# Tuning a minibinder against a sulfotransferase

The target was a sulfotransferase from a Flavobacteriales bacterium.

Target sequence: MLTLLPVHGLRPNCYLWQARTREMSTTLDRRFIFIVGAARSGTTWLHRMLSMHPAIASLDGVELTVFTRYLAMPVAHFRQEKNDMEAGRWSLGLGAVWKEDRFMDEVGCFLDKVYGTVLETRPNATHILDKHPNYSRHIPLIAELVPNARFIHLIRDGREVVVSALSVNRRVGHSAGEVAQAAREWRDFVSQARDAGRTLDDRYLEVRYEELKDRGVDVLARIFTHCGLEADGELVSRIHAENHISRKQYSSGDMTLNALRSKPGAIWQQRLSLTDHYRIHRWAGNLLMQLGYAGPDWWATSPFDRLAIRFRSFLWRVGRALQGGFQTWKLAEVDPFEPLRAWRRS

Starting binder sequence: MKEYTLEQLFSGVPPEDHVDFFNEVKELYEKGEGKNKSDREIFILLLEKDSKEYKEEAKKTKNFLEKIFLKLEILLNKFQIKKLKND

Predicted structure:
Amino acid sequence: MLTLLPVHGLRPNCYLWQARTREMSTTLDRRFIFIVGAARSGTTWLHRMLSMHPAIASLDGVELTVFTRYLAMPVAHFRQEKNDMEAGRWSLGLGAVWKEDRFMDEVGCFLDKVYGTVLETRPNATHILDKHPNYSRHIPLIAELVPNARFIHLIRDGREVVVSALSVNRRVGHSAGEVAQAAREWRDFVSQARDAGRTLDDRYLEVRYEELKDRGVDVLARIFTHCGLEADGELVSRIHAENHISRKQYSSGDMTLNALRSKPGAIWQQRLSLTDHYRIHRWAGNLLMQLGYAGPDWWATSPFDRLAIRFRSFLWRVGRALQGGFQTWKLAEVDPFEPLRAWRRS
Amino acid sequence: MKEYTLEQLFSGVPPEDHVDFFNEVKELYEKGEGKNKSDREIFILLLEKDSKEYKEEAKKTKNFLEKIFLKLEILLNKFQIKKLKND
């Protein structure tokens, strides 16, 4: 009844698994699809669409976060403990007691149970789907633990991602630092996923949000074919139509989905200041150009735009120098350095 | 040696840019470059980084006035760095 794939050698070595496992098929003999990408790139929208394929088991609207919240730190801790024990530095933790293959067998048993929950929604599915933006930073770990995993990297124009991020945080206010942080996060997520993807050959596929939006049927068909799934034209067209961007509500669990839908078009030009554009360029401009989203002067449409940025900075700095630097933040309503002090305390 | 407060170090930075500075400090710490460094030393590192960027922008710009302002910003950075190192 239970059929083990060659990759499922972990089962015989799991003490709890052998003693407590019900007669259910192992989920590790299924084909895994992971959606990755910077937050606010449309990954929840793609997750919903792929979940509608009859051969895919998924918890639509749910991000399991298993590799990030439950496995990344424990695996790193175990490996550090093993290294410390072997180097003679100290004997701490499970790394001092267990061999790595035993630890990895237990991790395999855990993954089998986690994704068994997903498979219960559609027991005859050939594929299992999971999505989380932070998996973008952990692709090597996921690829190690799930050797046949395929990754779909959804990339969106970082300028639109920044606007979306600011819309989600509107209740706490919009600041220049939030622009820089959002741009830096988009750059890091996309770059790390792309760096990891270079070693994965056909297990890694890049998809552009803008193409999914404009040519969703063709993009979905390409994704299904890439994952070894039937890409029947009528099925793909139905999935696309039921999830058209004009639909009012998606499954709960991702507040950014509503922000993505409320602001059509090139919103970053209308909602962000010249200074905000310059900040995005400082942190993410090279990646925007590498991806073909922007040219070198995208943030400054005239020579006066560049001068405005430089003139403001220069005048402020000269004024402060002439005052001898004794002026304080007496006019500021909010201490501009409190975020830095709070961060350093943590 | 004179100790500088955060307010003194950043008094020459426009208030709207303070949070960009915060993100630059975070990036230094994430790379391990901020470990065991005083606020003075961190600020010097940021001024040096900005000066390198301004030099590259000055080489690329076709706008003569922008080039002048970039060179003036570099000079202001040099002055601040010298003062911080000598105090």

All structures and binding outcomes here were predicted by computation, and none was measured in an assay.

## The contact faces of binder helices 2 and 4

Round 1 made the swap N23F in helix 2, where Asn23 rested against target Trp283. Predicted affinity improved, and the variant became the running best. Phe23 kept that contact and also reached target Gly177, Ala180, Gln181 and Arg184, suggesting that the ring covered surface the small amide had left open.

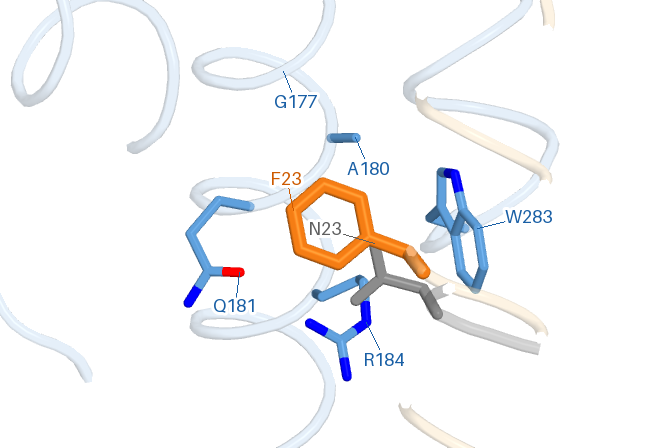
N23F, with the old side chain in gray, the new one in orange, and target Gly177, Ala180, Gln181, Arg184 and Trp283 in blue. Here and below, any dashes link polar atoms that lie close in one sampled model; the text counts only contacts that most of the models share.

Round 2 tried L72F in helix 4, where Leu72 lay against target Phe314. In modelled binding, it tied with the running best and was set aside. Phe72 met the same partner, so the extra bulk apparently added little.

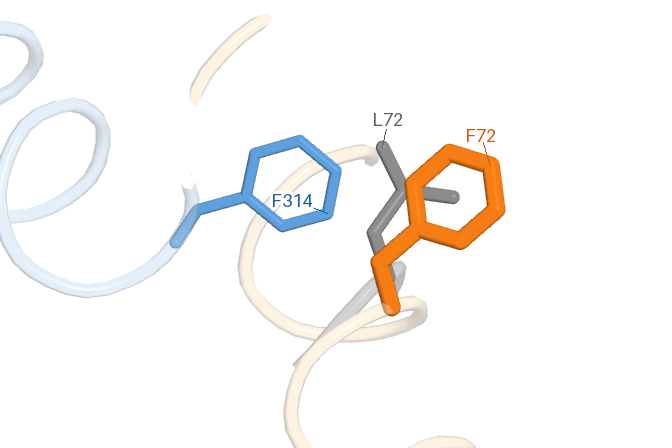
L72F beside target Phe314.

Round 3 combined N63K and F69I. Asn63, in a binder loop, hydrogen-bonded to the backbone of target Pro303, while Phe69 touched target Leu307, Arg310, Phe311 and Phe314. The variant was expected to bind about as well as the running best, which stayed unchanged. Lys63 only grazed the target and Ile69 retained target Arg310 and Phe314, so neither the hydrogen bond nor the ring seemed essential.

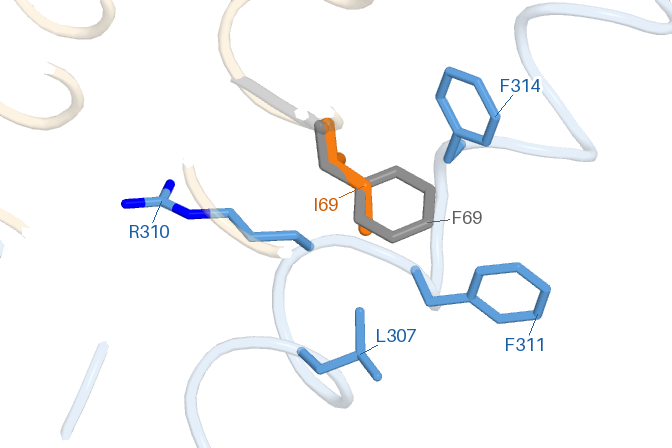
F69I with target Leu307, Arg310, Phe311 and Phe314.

## Around the target's arginines

Round 4 paired K26E with E66V. Binder Lys26 sat near the like charge of target Arg184, and Glu66 formed salt bridges with target Arg306 and Arg310. Predicted affinity was essentially unaltered, and neither swap was kept. In a shifted pose, Glu26 bridged to target Arg184 and Arg344, Val66 touched target Arg306 and Leu307, and binder Glu57 paired with Arg306. The new salt bridges may have offset those lost.

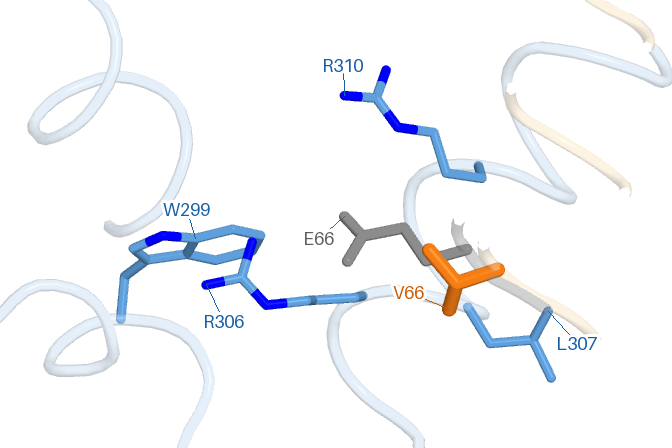
E66V near target Arg306, Leu307 and Arg310.

Round 5 introduced D20F and E27Y. Binder Asp20 had a salt bridge to target Arg279, a contact with Arg282 and a hydrogen bond to Trp283; binder Glu27 bridged to target Arg184 and Arg187. The computed comparison gave a large advantage to the running best. Both rings found contacts, Phe20 with target Arg282 and Trp283 and Tyr27 with target Arg184 and Asp188, but packing probably could not replace the charge pairing.

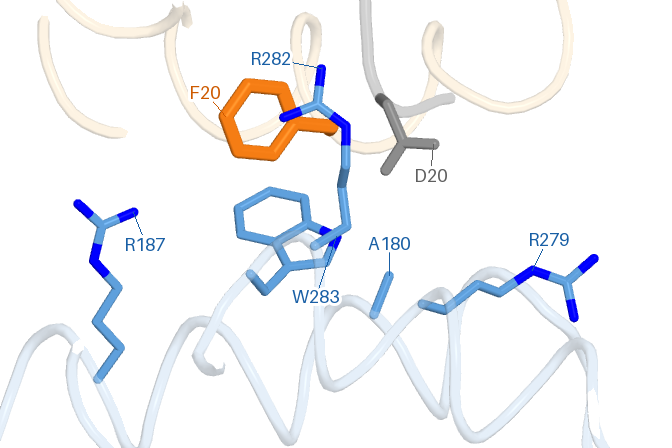
D20F among target Arg279, Arg282 and Trp283.

Round 6 tested K26F and N77D, replacing the lysine near target Arg184 and an asparagine hydrogen-bonded to target Arg317. The variant was predicted to hold the target about as tightly as the running best and was not adopted. Phe26 merely brushed Arg184, while Asp77 formed a salt bridge with Arg317. Binder Asp50 lost its bridge to target Arg282, perhaps cancelling any gain.

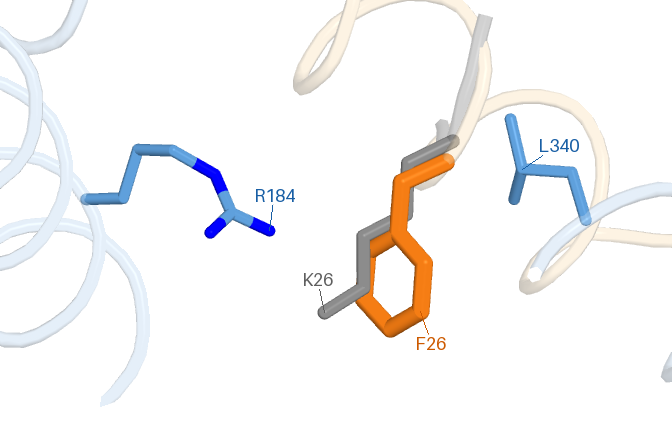
K26F with target Arg184 and Leu340.

Round 7 made the swaps D20R and F22E. Binder Asp20 engaged target Arg279, Arg282 and Trp283, and Phe22 lay against target Pro336 and Leu340. Predicted affinity was compromised, and the pair was dropped. Arg20 put a positive charge beside Arg282, while Glu22 made little contact with its nonpolar surroundings. Either mismatch could explain the decline.

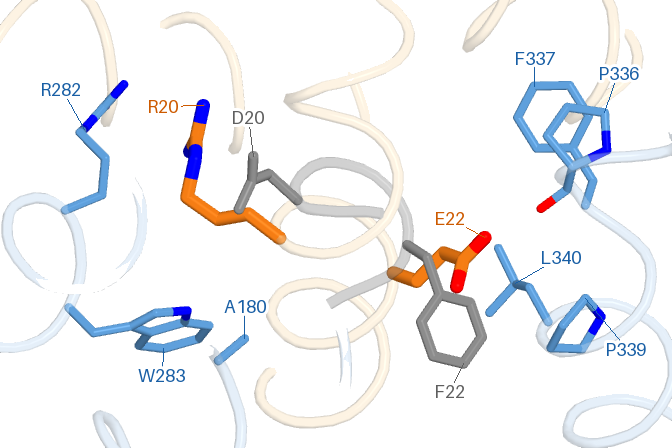
D20R and F22E with target Arg282, Trp283, Pro336, Phe337 and Leu340.

Round 8 applied D20S and F23S to binder residues that both touched target Trp283. Modelled binding favored the running best by a wide margin. The variant could not be placed reliably on the target, so its contacts were unknown. Losing an acid and a ring together plausibly left helix 2 poorly anchored.

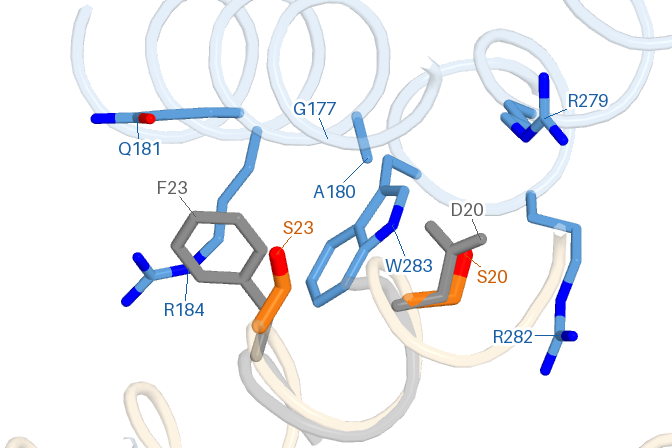
F23S and D20S with target Ala180, Arg184, Arg279, Arg282 and Trp283.

## Nonpolar patches and their neighbors

Round 9 combined F22Y and F69L. Binder Phe22 contacted target Pro336 and Leu340, while Phe69 lay along the target helix from Leu307 to Phe314. The variant was expected to bind more tightly than the running best and replaced it. Tyr22 touched target Leu340, and Leu69 touched target Arg310 and Phe311. These contacts did not explain the gain, and neither swap was tested alone.

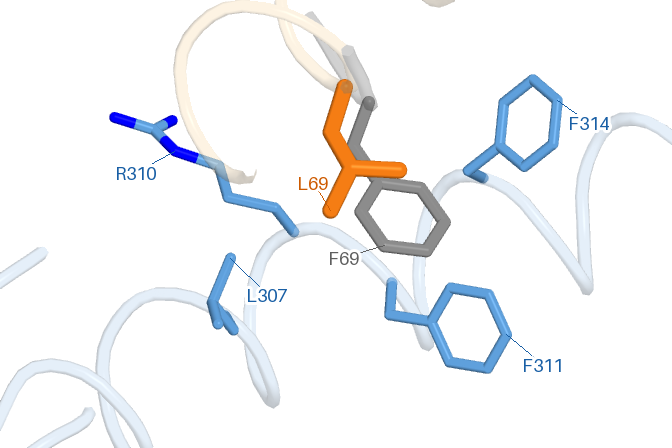
F69L against target Leu307, Arg310, Phe311 and Phe314.

Round 10 tried V13E and V19Y. Binder Val13 lightly touched target Trp316, and Val19 sat against target Ala176. Predicted affinity was severely compromised, so both valines stayed. No dependable model of the complex emerged. Tyrosine may have been too large for its site, or glutamate unsuited to the tryptophan's surroundings.

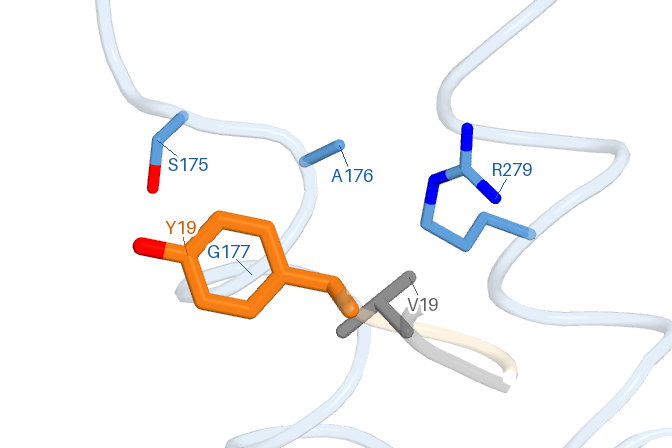
V19Y near target Ser175, Ala176, Gly177 and Arg279.

Round 11 paired V25I with L72M, at binder positions touching target Leu340 and Phe314, respectively. The computed comparison was a tie, leaving the running best in place. The pose shifted and Ile25 added target Pro336 and Phe337, while Met72 stayed on Phe314. Both sites seemed to tolerate another hydrophobic residue, although broader contact brought no clear benefit.

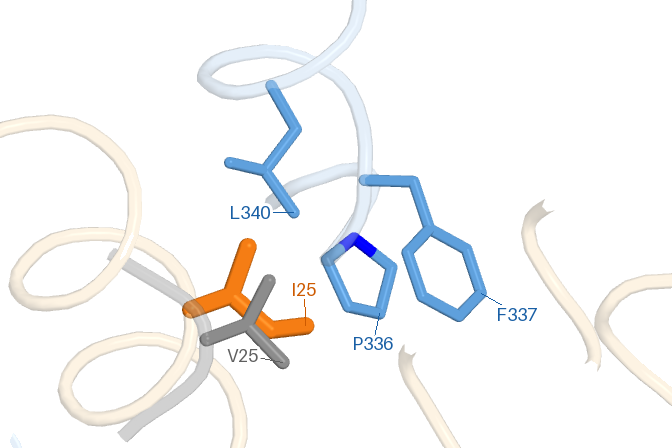
V25I with target Pro336, Phe337 and Leu340.

Round 12 introduced F10W and D20W. Binder Phe10 rested on target Phe337, and Asp20 now bridged to both target Arg279 and Arg282. The variant was predicted to bind far less tightly than the running best and was discarded. Trp10 reached target Pro336 as well as Phe337, while Trp20 lay against target Arg282 and Trp283. The salt bridges at position 20 vanished, as did that of binder Glu24, making lost charge pairing the likeliest cause.

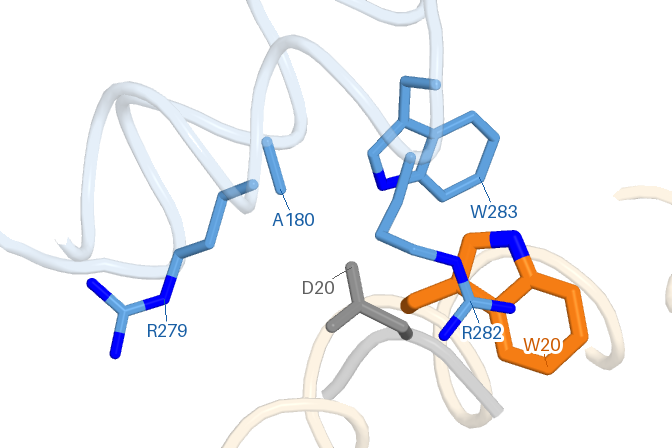
D20W among target Ala180, Arg279, Arg282 and Trp283.

## Along the target helix from Arg306 to Arg320

Round 13 tested E57K and E66S. Binder Glu57 paired with target Arg310, and Glu66 with target Arg306 and Arg310. Modelled affinity fell sharply, and the swaps were rejected. Lys57 brought a like charge to Arg310, while Ser66 scarcely reached the target. Since losing Glu66 had been tolerated in round 4, the charge reversal or the removal of both acids was probably responsible.

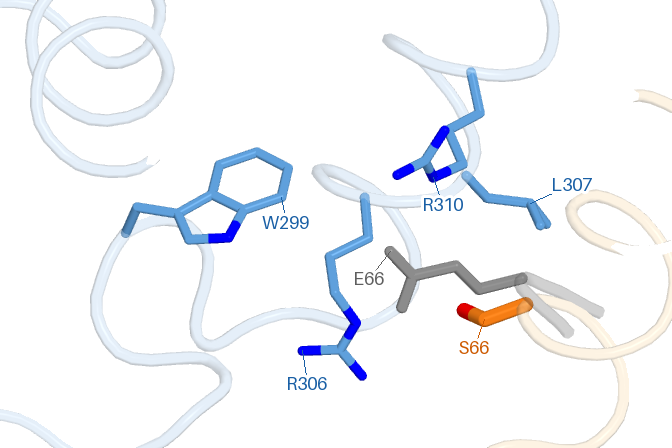
E66S beside target Arg306, Leu307 and Arg310.

Round 14 made the swaps D50E and E73N. Binder Asp50 only skimmed target Arg282; Glu73 bridged to target Arg317 and hydrogen-bonded to the backbone of target Phe314. The advantage in predicted binding went to the variant, which became the running best. Glu50 now paired with Arg317, while Asn73 bonded to the backbone of target Arg310 and Phe314 and nestled against Ser313 and Arg317. The swaps may have cooperated, with the longer acid taking over the salt bridge that position 73 gave up.

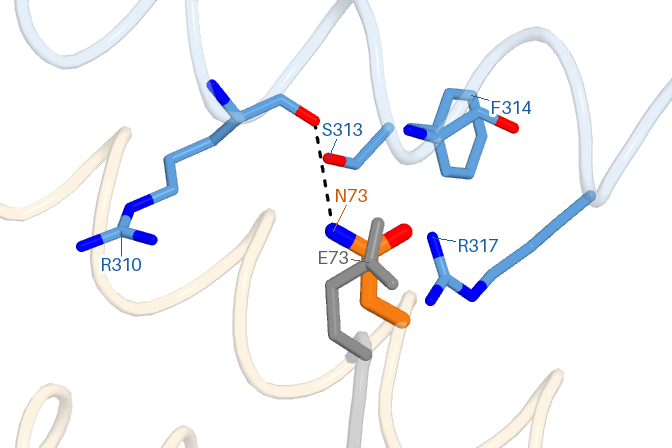
E73N with target Arg310, Ser313, Phe314 and Arg317.

Round 15 combined P14Q and F43Y. Binder Pro14 lay against target Trp316, and Phe43 against target Phe326. The variant was expected to bind less tightly than the running best and was not kept. Gln14 still touched Trp316, while Tyr43 hydrogen-bonded to target Arg320, which lost its bonds to binder Leu9 and Gln80. That exchange, or a looser loop without proline, may have been costly.

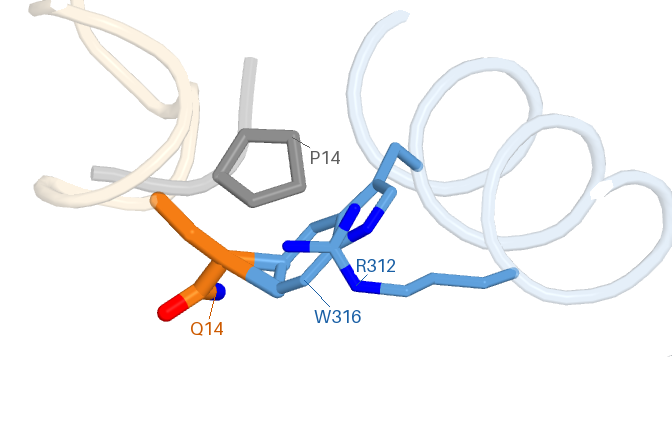
P14Q near target Arg312 and Trp316.

## The interface as a whole

The overall best design came from round 14 and carried F22Y, N23F, D50E, F69L and E73N. It was predicted to bind far better than the starting design, with a confidently modelled interface.

Final binder sequence: MKEYTLEQLFSGVPPEDHVDFYFEVKELYEKGEGKNKSDREIFILLLEKESKEYKEEAKKTKNFLEKILLKLNILLNKFQIKKLKND

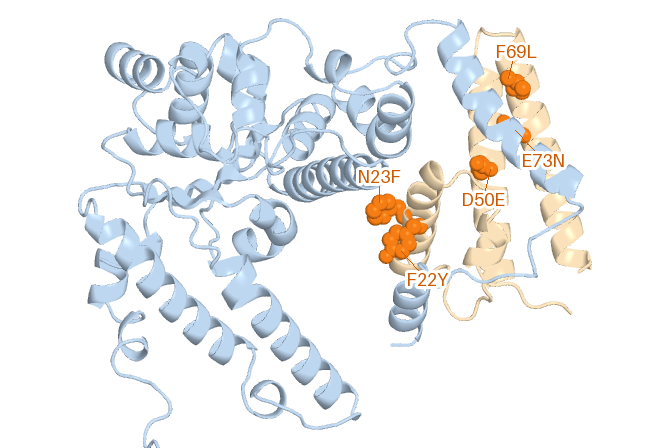
The final complex, with the target in pale blue, the binder in pale orange and side chains that differ from the start as orange spheres.

On binder helix 2, the predictions favored an aromatic ring flanked by acids: Phe23 against target Trp283 and the Ala180 to Arg184 stretch, with Asp20, Glu24 and Glu27 facing target arginines. Only Phe23 had its benefit isolated. Every variant lacking Asp20 fared worse, although each carried a second swap.

Along the target's Arg306 to Arg320 helix, the favored binder offered acids at 50, 57 and 66, with 66 apparently replaceable, plus a backbone-bonding amide at 73 and leucines at 69 and 72. Elsewhere it set Tyr22 and Val25 against target Phe337 and Leu340, and kept compact nonpolar residues at 13, 14 and 19.

With the caution due to paired swaps, the predictions argued against replacing the binder's acids at 20 or 57 with positive charges, trading central salt bridges for aromatic bulk, and putting charged or oversized side chains on snug nonpolar sites.